Mutations in an antibody Fv modelled against hydroxyacylglutathione hydrolase GloC

The starting design was an antibody Fv that sat mainly against the C-terminal stretch of the target sequence, taken from hydroxyacylglutathione hydrolase GloC of Candidatus Acetothermia bacterium. All structures and binding effects were computational predictions, and none was measured experimentally. Numbering ran sequentially along each chain rather than following an antibody scheme.

Target sequence: MVFQVLETPGHTPGSVTFKSGGMLFTGDTLFAGSCGRTDFPGGDWRAMLASLKRLYELPGEFKVYPGHEWTTTLGDERRTNCFMRQALDEA

Starting design: VH: EVQLQQSGTVLARPGTSVKMSCKASGYTFTKHLIHWVKQRPGQGLEWIGSIIPKYDDTNYKQKFKGKAKLTAVTSASTAYMEVNSLTNEDSAVYYCTRRGQGKGFAYWGQGTLVTVSA VL: DIQMTQTTSSLSASLGDRVTIGCRASQDVSKFVNWYQQKPDGAVRLLIYYANKLDSGVPSRFSGSGSGTHFSLTISNLEQEDIGTYFCHQMYRYPTTFGSGTKLEIK

The predicted pose of the binder on its target:
């Protein structure tokens, strides 16, 4: 199994998402219906939004495995995740 | 100045459809979502749905799926909403609105009044 | 769906008064609550976002507070121009939802 590493900072400057086949391991970046906190030291809300936009723009469908809580799909999150859709409001 | 200019008042018969417009200016249209909000006479605000014009990507409150259709013409910087199978329950003012960056709905159209009567 | 409840549907106050309008969410929405003013002519204005941040150009006599499920908007030193209806609004989950509104009149 081969993993691509996508930089998805926001929760921490070093936060990443692993991509393999039809799977995304999103750590503390994207959760079902939510996203990671950015109010701890090293957190950055603008970076989180840029990271969520990067995930939105990935071509195709993915099963999403967050660092904790429920699994979801990228298609569901594109359509229903308030923060992911907010990320498409560019600067 | 960000502005959202909506189309004029509509008087419609039950069972027909109405298509209203929201012309955006003062920003790059493809860089922001357009949301639509309904307000029946004397009542509160109800979110209908939104469109991401760059991707033609829509989402709707469940009760409006199949009832409202959101589209956008990026070359005209204009979003549209069509409401079908009109009944008295569709008589309302319909607003288009856009988020401010990192904010709530900072920019509102003036509203389109739709009156449905026999 | 997350229900936003404003139990006070109307209130009347005098110029110079301080009023507080409450809003309760049916589940935790963190600080993702906005407040709007709708003028009698229908024009809608964002006042407060992220529970307590003042939108650009909004007078400092407006303030917001709260987190989780309980939120409030406070208007100090009421002015004639504050006549209108005030709505709270959660943007934490879709469908994004508004409170039913609190109509403010100046006597």
């Amino acid at each position: 199994m081969v993993f691509q590493v996508l930089e998805t900072p926001g929760h921490t400057p070093g936060s990443v998402t692993f991509k393999s086949g039809g799977m995304l391991f999103t750590g503390d970046t994207l959760f079902a219906g939510s996203c990671g906190r950015t109010d701890f030291p090293g957190g950055d809300w603008r970076a989180m939004l840029a990271s969520l936009k990067r995930l939105y723009e990935l071509p195709g469908e993915f099963k999403v495995y967050p660092g904790h809580e429920w699994t979801t799909t990228l298609g569901d999150e594109r359509r229903t995740n308030c923060f992911m859709r907010q990320a498409l409001d560019e600067a | 100045e960000v502005q959202l200019q909506q189309s004029g008042t509509v008087l419609a018969r039950p069972g027909t459809s109405v298509k209203m417009s929201c012309k955006a200016s003062g920003y790059t249209f493809t860089k922001h979502l357009i949301h639509w909000v309904k307000q029946r006479p004397g009542q509160g605000l109800e979110w209908i749905g939104s469109i991401i014009p760059k991707y033609d990507d829509t989402n709707y409150k469940q009760k409006f799926k199949g009832k409202a259709k959101l589209t956008a013409v990026t070359s005209a910087s204009t979003a549209y909403m069509e409401v079908n199978s009109l009944t008295n329950e569709d008589s309302a003012v319909y607003y288009c609105t856009r988020r401010g960056q990192g904010k709530g709905f900072a920019y509102w159209g003036q509203g389109t009044l739709v009156t449905v009567s026999a | 769906d997350i229900q936003m409840t404003q139990t006070t549907s109307s209130l009347s106050a005098s110029l110079g008064d301080r009023v507080t309008i409450g809003c309760r969410a049916s589940q935790d929405v963190s600080k993702f609550v906005n407040w709007y003013q709708q003028k009698p002519d229908g024009a809608v204005r964002l006042l407060i976002y992220y529970a307590n941040k003042l939108d650009s150009g909004v007078p400092s006599r407006f303030s917001g507070s709260g987190s989780g499920t309980h939120f409030s908007l406070t208007i100090s030193n009421l002015e004639q121009e504050d006549i209108g209806t005030y709505f709270c609004h959660q943007m934490y989950r879709y469908p994004t939802t508004f409170g039913s509104g609190t109509k403010l009149e100046i006597k």

Target R85 was surrounded by heavy S50, I52, D57 and N59 of CDR-H2, with heavy Y55 alongside on target Y56, E57 and L88. Heavy K31, H32 and L33 of CDR-H1 lay along target R85 and L88 to E90, while heavy R99 and Q101 of CDR-H3 reached target Q86 and A91, respectively. Light F32 and Y92 met target F83. Each trial was compared with the parent sequence, meaning the best design up to that point.

Trial 1. Heavy G100V with light Y94N produced a gain in predicted binding, and both entered the parent sequence. In CDR-L3, light Y94 had covered target T80, N81, C82 and R85, whereas the smaller asparagine touched only T80. Neither residue at heavy position 100 made a consistent contact, but neighbouring heavy Q101 gained packing against target L49 and D89 and a hydrogen bond to the D89 backbone. Valine may have restrained CDR-H3, although the mutations were not tested separately.

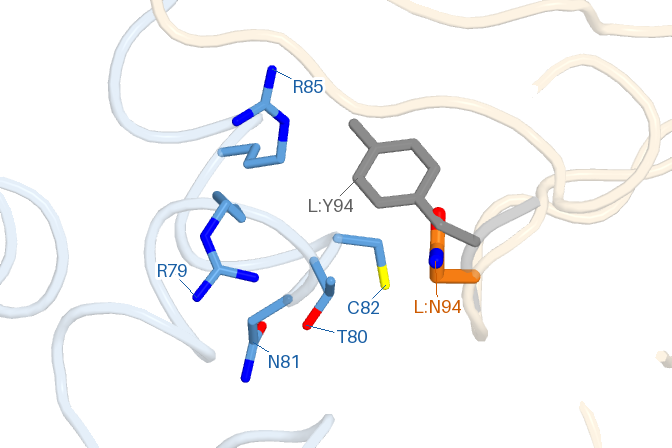
Light Y94N near target T80, N81, C82 and R85, with the old side chain gray, the new one orange and target residues blue. The close-ups each come from a single predicted structure, whose polar contacts are dashed; the text goes by what most predictions agree on, which may be fewer bonds.

Trial 2. Heavy L33Q with heavy S50Y appeared to compromise predicted binding severely. Heavy L33 had rested against target R85 and L88, and heavy S50 had hydrogen-bonded to R85. The variant could not be placed reliably, so its contacts were unknown. A polar replacement for leucine and a bulky ring beside the arginine were both plausible liabilities.

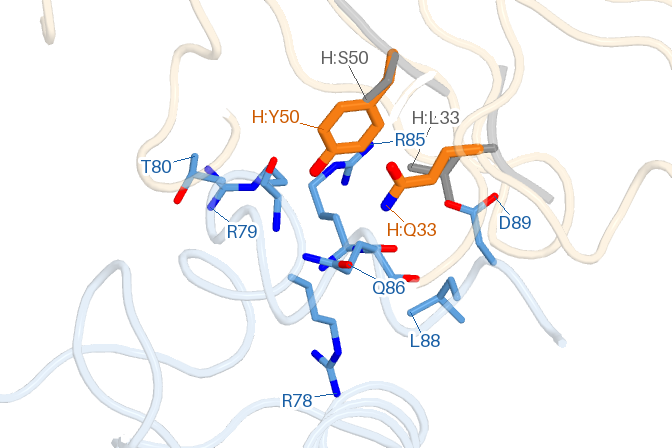
Heavy L33Q and S50Y overlaid on the parent pose, near target R85, L88 and D89.

Trial 3. Heavy K31E with heavy S50G was computed to be far worse, and no dependable pose emerged. Heavy K31 had lain against target E90, their backbones hydrogen-bonded, so glutamate probably brought like charges together. Glycine also removed the heavy S50 hydroxyl that had engaged target R85.

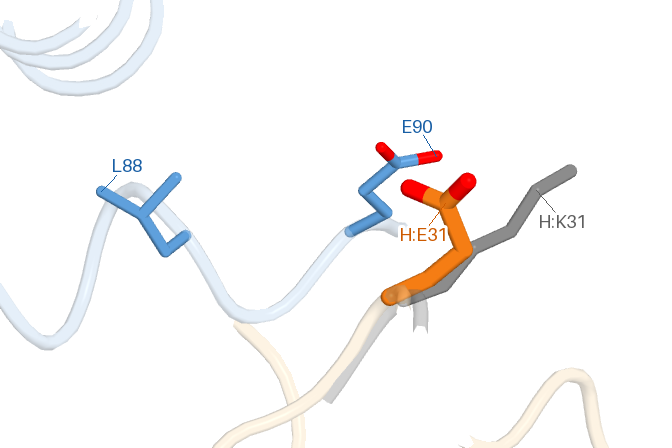
Heavy K31E overlaid on the parent pose, beside target L88 and E90.

Trial 4. Heavy Y55H with heavy D57S was a large loss for predicted binding. Heavy Y55 had contacted target Y56 and L88 and hydrogen-bonded to target E57. Heavy D57 had formed a hydrogen bond with target Y56 and a salt bridge with target R85. The new arrangement was uncertain, but serine could not supply that charge, and histidine may have lacked the reach of tyrosine.

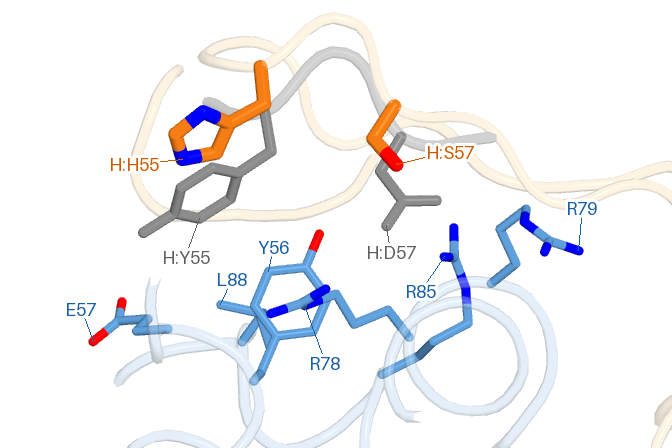
Heavy Y55H and D57S superposed on the parent pose, with target Y56, E57, R85 and L88.

Trial 5. Heavy S50P with heavy Q101M caused a steep drop in predicted binding and left the pose unresolved. Proline removed the hydroxyl directed at target R85 and may have distorted the strand entering CDR-H2. Heavy Q101 had touched target L49, D89 and E90, and methionine could not reproduce its hydrogen bond to the D89 backbone. The share of each mutation remained unknown.

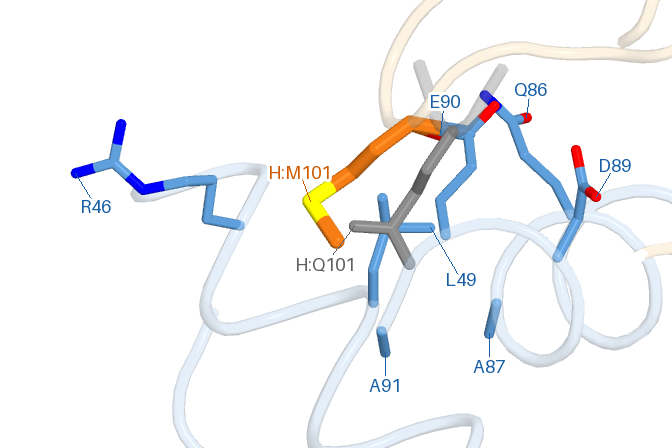
Heavy Q101M with target L49, D89, E90 and A91.

Trial 6. Heavy D57L with heavy R99K appeared to weaken modelled binding greatly, and no trustworthy complex was obtained. Leucine resembled aspartate in shape but offered no polar partner to target Y56 or R85, a likely cost. Lysine retained the charge of heavy R99, though not the guanidinium group of the side chain that had hydrogen-bonded to target Q86.

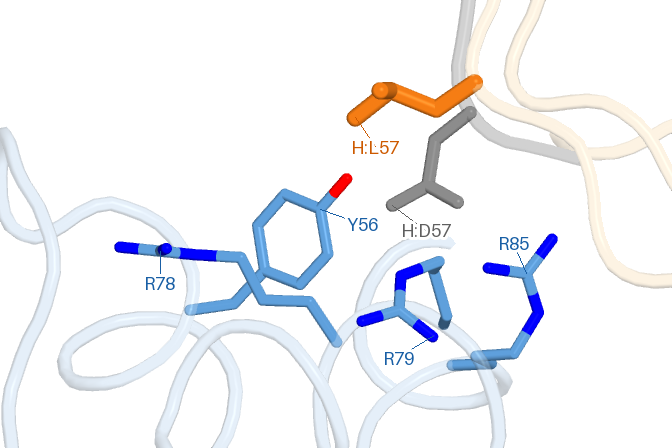
Heavy D57L placed on the parent pose, near target Y56, R79 and R85.

Trial 7. Heavy K31R, S50D and G102Q were together predicted to be better, and all were carried forward. Heavy R31 kept the lysine's contacts with target E90 and added a salt bridge to it. Heavy D50 replaced the serine's hydrogen bond to target R85 with a salt bridge. Heavy Q102 packed against target W45, which glycine had only grazed. Better charge pairing and added packing plausibly outweighed a lost hydrogen bond from heavy N59 to the target R79 backbone.

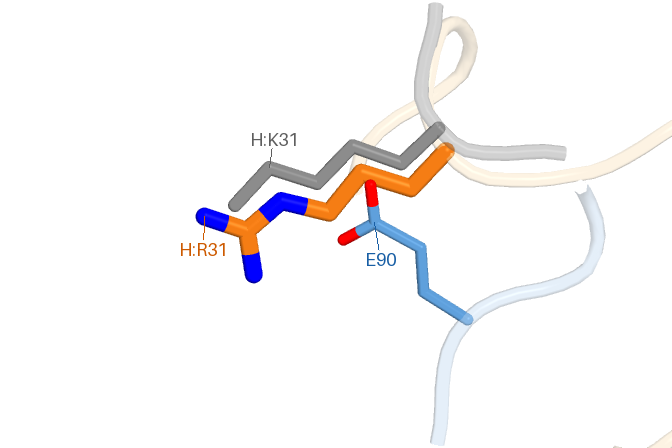
Heavy K31R beside target E90.

Trial 8. Heavy Y55W with heavy Q102Y was a loss for predicted binding. Tryptophan stayed on target Y56 but gave up target L88 and the hydrogen bond to target E57. Heavy Y102 left target W45 for R46, L49 and A91, hydrogen-bonding to R46. These new contacts apparently did not repay those surrendered at the mutated positions.

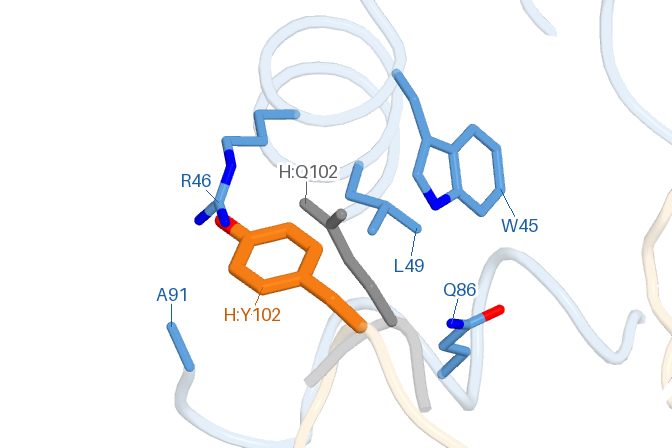
Heavy Q102Y among target W45, R46, L49 and A91.

Trial 9. Heavy I51D with heavy N59D led to a decline in predicted binding. Heavy I51 had scarcely reached target R85, and its replacement made no persistent contact. Heavy D59 kept the asparagine's packing on target R85, lost target R79 and formed no salt bridge with either. Nearby arginines thus did not guarantee an acid a partner, and charge at heavy position 51 may also have disturbed the antibody's own packing.

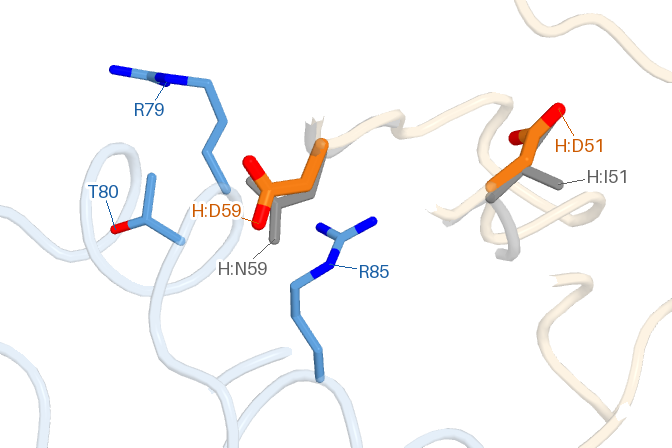
Heavy N59D and I51D with target R79, T80 and R85.

Trial 10. Heavy I52Y with heavy T58D appeared to impair modelled binding. Heavy I52 had spanned target Y56, R85 and L88, but tyrosine retained only L88, and heavy Y55 lost its own contact with that leucine. Heavy position 58 remained marginal to the interface. The ring probably fitted this patch less well than the compact, branched isoleucine.

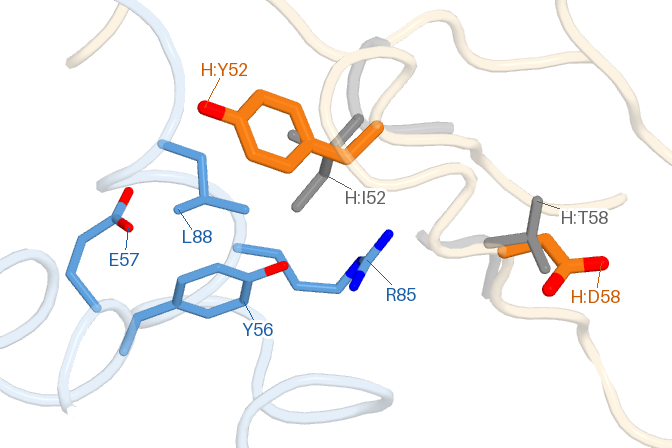
Heavy I52Y and T58D with target Y56, E57, R85 and L88.

Trial 11. Heavy T58V with light F32L was computed to be worse. In CDR-L1, light F32 had contacted target W45 and F83, whereas leucine reached only F83. Heavy V58, like the threonine, only skirted the target. Light R93 and N94 gained hydrogen bonds to the target backbone, but these may have been worth less than an aromatic ring meeting both target rings.

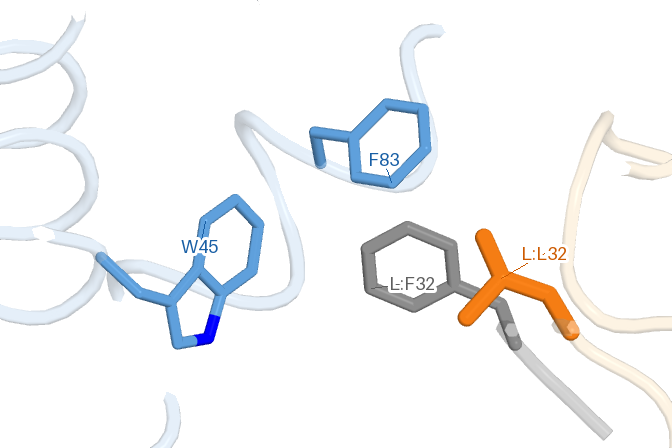
Light F32L beside target W45 and F83.

Trial 12. Heavy L33H with heavy D57Q was a major loss for predicted binding, with no reliable placement of the Fv. Histidine put a polar ring where heavy L33 had fitted against target R85, L88 and D89. Glutamine could still form hydrogen bonds, but it was longer than heavy D57 and lacked the charge that had paired with target R85. Either change could have been responsible.

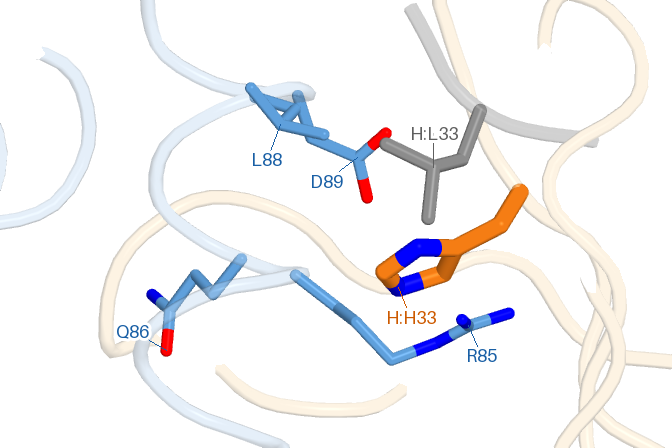
Heavy L33H with target R85, Q86, L88 and D89.

Trial 13. Heavy R99F with light R93N made no appreciable difference to predicted binding, and the parent sequence was retained. Phenylalanine lost the arginine's hydrogen bond to target Q86 but lay against Q86 and D89, while heavy Q101 gained hydrogen bonds to both. Light position 93 was peripheral before and after. The result suggested that arginine was dispensable at heavy position 99.

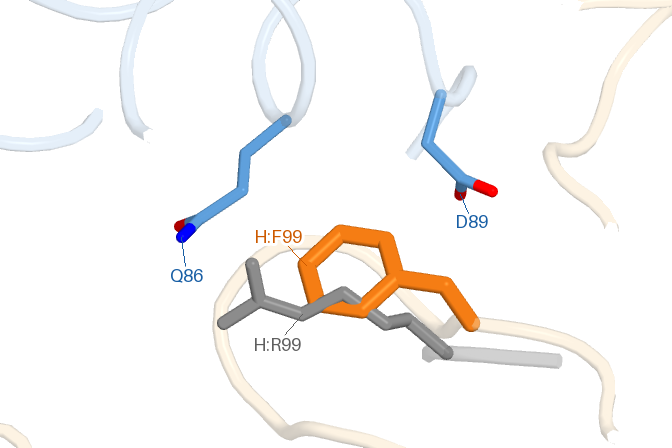
Heavy R99F beside target Q86 and D89.

Trial 14. Heavy Y55R with heavy D57L appeared to reduce predicted binding sharply. Heavy R55 abandoned target Y56 and E57, instead hydrogen-bonding to the target L88 backbone and forming a salt bridge with target D89. Heavy L57 kept only the hydrogen bond between its backbone and target R85. Heavy I52 also lost target Y56, so the new salt bridge seemed a poor exchange for the original CDR-H2 network.

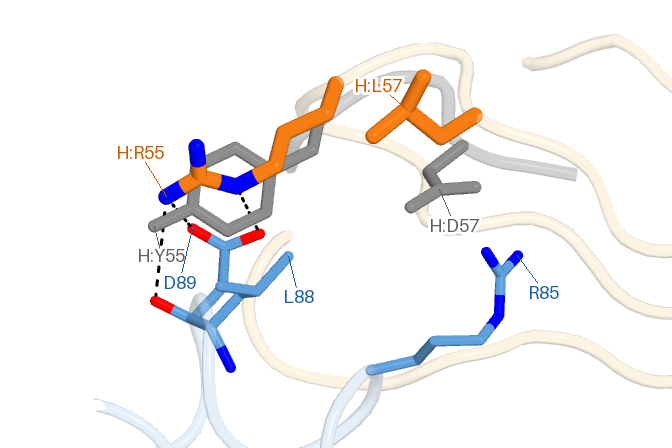
Heavy Y55R and D57L near target R85, L88 and D89, with the parent overlaid on the variant's pose.

Trial 15. Heavy I52V with light F32H was predicted to be worse. Valine, shorter than isoleucine by one carbon, held target L88 but no longer reached target Y56 or R85. Light H32 preserved the phenylalanine's contacts with target W45 and F83. The contacts therefore pointed to the valine, although a cost from the more polar light-chain ring could not be excluded.

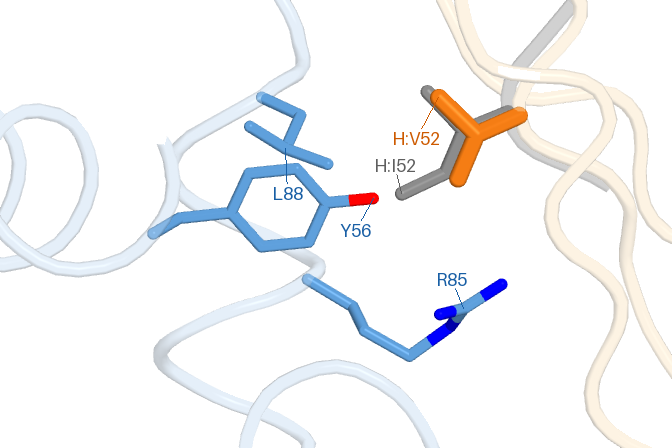
Heavy I52V with target Y56, R85 and L88.

Trial 16. Heavy H32Q with light N94R was a large loss for modelled binding, and the geometry of the complex became uncertain. Heavy H32 had hydrogen-bonded to target D89 and touched target E90, while light N94 had rested on target T80. Glutamine may have substituted poorly for the ring, or the long, positive arginine may have been unwelcome near target R79 and R85.

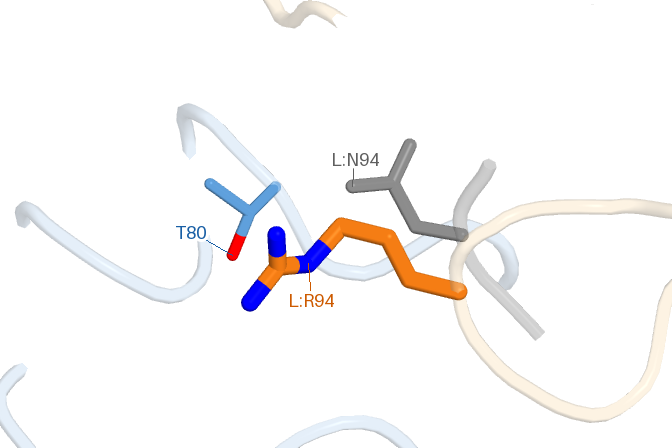
Light N94R beside target T80.

Trial 17. Heavy I52L, heavy R99N and light Y92V brought a marked fall in predicted binding. Like tyrosine and valine at heavy position 52, leucine retained only target L88, suggesting that shape mattered beyond hydrophobicity. Heavy N99 engaged target D89 instead of Q86, and light V92 stayed on target F83. CDR-H1 also loosened, as heavy R31 lost its backbone hydrogen bond with target E90, heavy H32 its bond to target D89, and heavy L33 its contact with target L88.

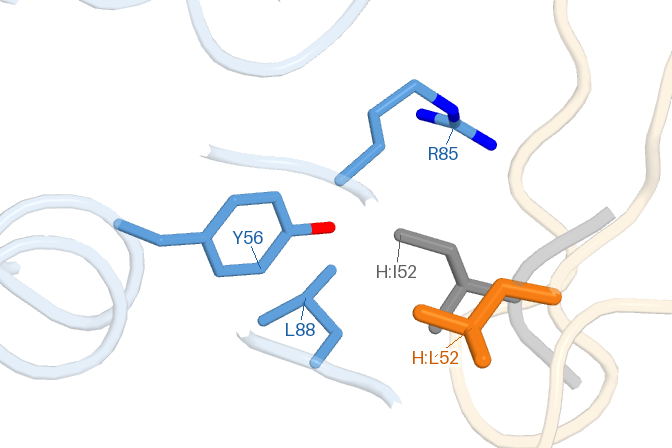
Heavy I52L with target Y56, R85 and L88.

Trial 18. Heavy R99G with heavy Q101L appeared to boost predicted binding, and both were kept. Heavy L101 preserved the glutamine's contacts with target L49 and E90, added target A87 and D89, and made a backbone-to-backbone hydrogen bond with E90. Target A91 passed to heavy V100. Glycine relinquished target Q86, but light M91 now packed against that residue and hydrogen-bonded to it through its own backbone. Removing the arginine may have made room for a closer fit, despite the loss of the heavy H32 bond to target D89.

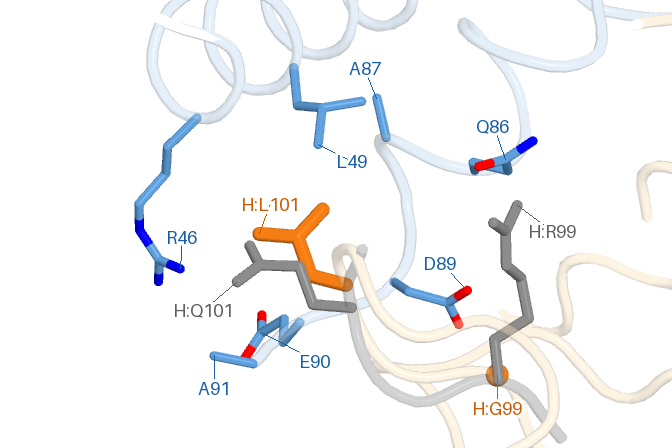
Heavy Q101L and R99G among target L49, Q86, A87, D89 and E90.

The design from trial 18 was the best overall, with a confidently modelled interface and far better predicted binding than the start. It carried heavy K31R, S50D, R99G, G100V, Q101L and G102Q, together with light Y94N.

Final design: VH: EVQLQQSGTVLARPGTSVKMSCKASGYTFTRHLIHWVKQRPGQGLEWIGDIIPKYDDTNYKQKFKGKAKLTAVTSASTAYMEVNSLTNEDSAVYYCTRGVLQKGFAYWGQGTLVTVSA VL: DIQMTQTTSSLSASLGDRVTIGCRASQDVSKFVNWYQQKPDGAVRLLIYYANKLDSGVPSRFSGSGSGTHFSLTISNLEQEDIGTYFCHQMYRNPTTFGSGTKLEIK

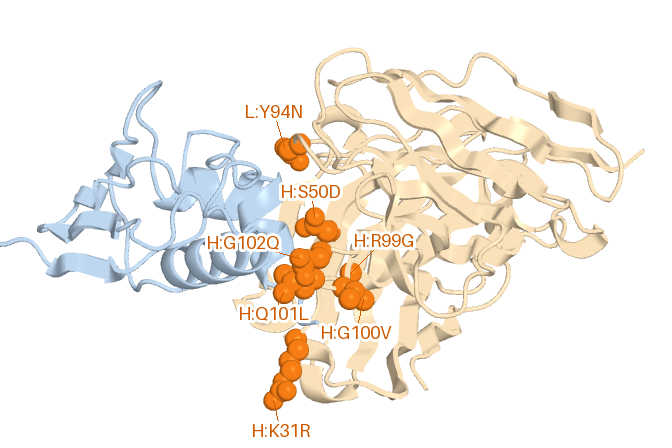
The whole final complex, with the target pale blue, the binder pale orange and side chains differing from the start as orange spheres.

Taken together, the predictions favored acids at heavy positions 50 and 57 to pair with target R85, and arginine at heavy position 31 to pair with target E90. Around target Y56, R85 and L88, they favored the close fit of heavy L33, I52 and Y55, with the tyrosine also hydrogen-bonding to target E57. In CDR-H3, the preferred combination was heavy G99, nonpolar heavy V100 and L101 against target L49 and the C-terminal residues, and heavy Q102 at target W45 and R46. Aromatic light F32 and Y92 covered target F83, and the small, polar light N94 met target T80.

The predictions disfavored variants that removed the charge of heavy D57, reshaped heavy I52, replaced heavy Y55 or light F32, or made heavy L33 polar. They also disfavored those with tyrosine, glycine or proline at heavy position 50, an acid facing target E90, or arginine at light position 94. Because every trial combined mutations, these single-position preferences remained inferences.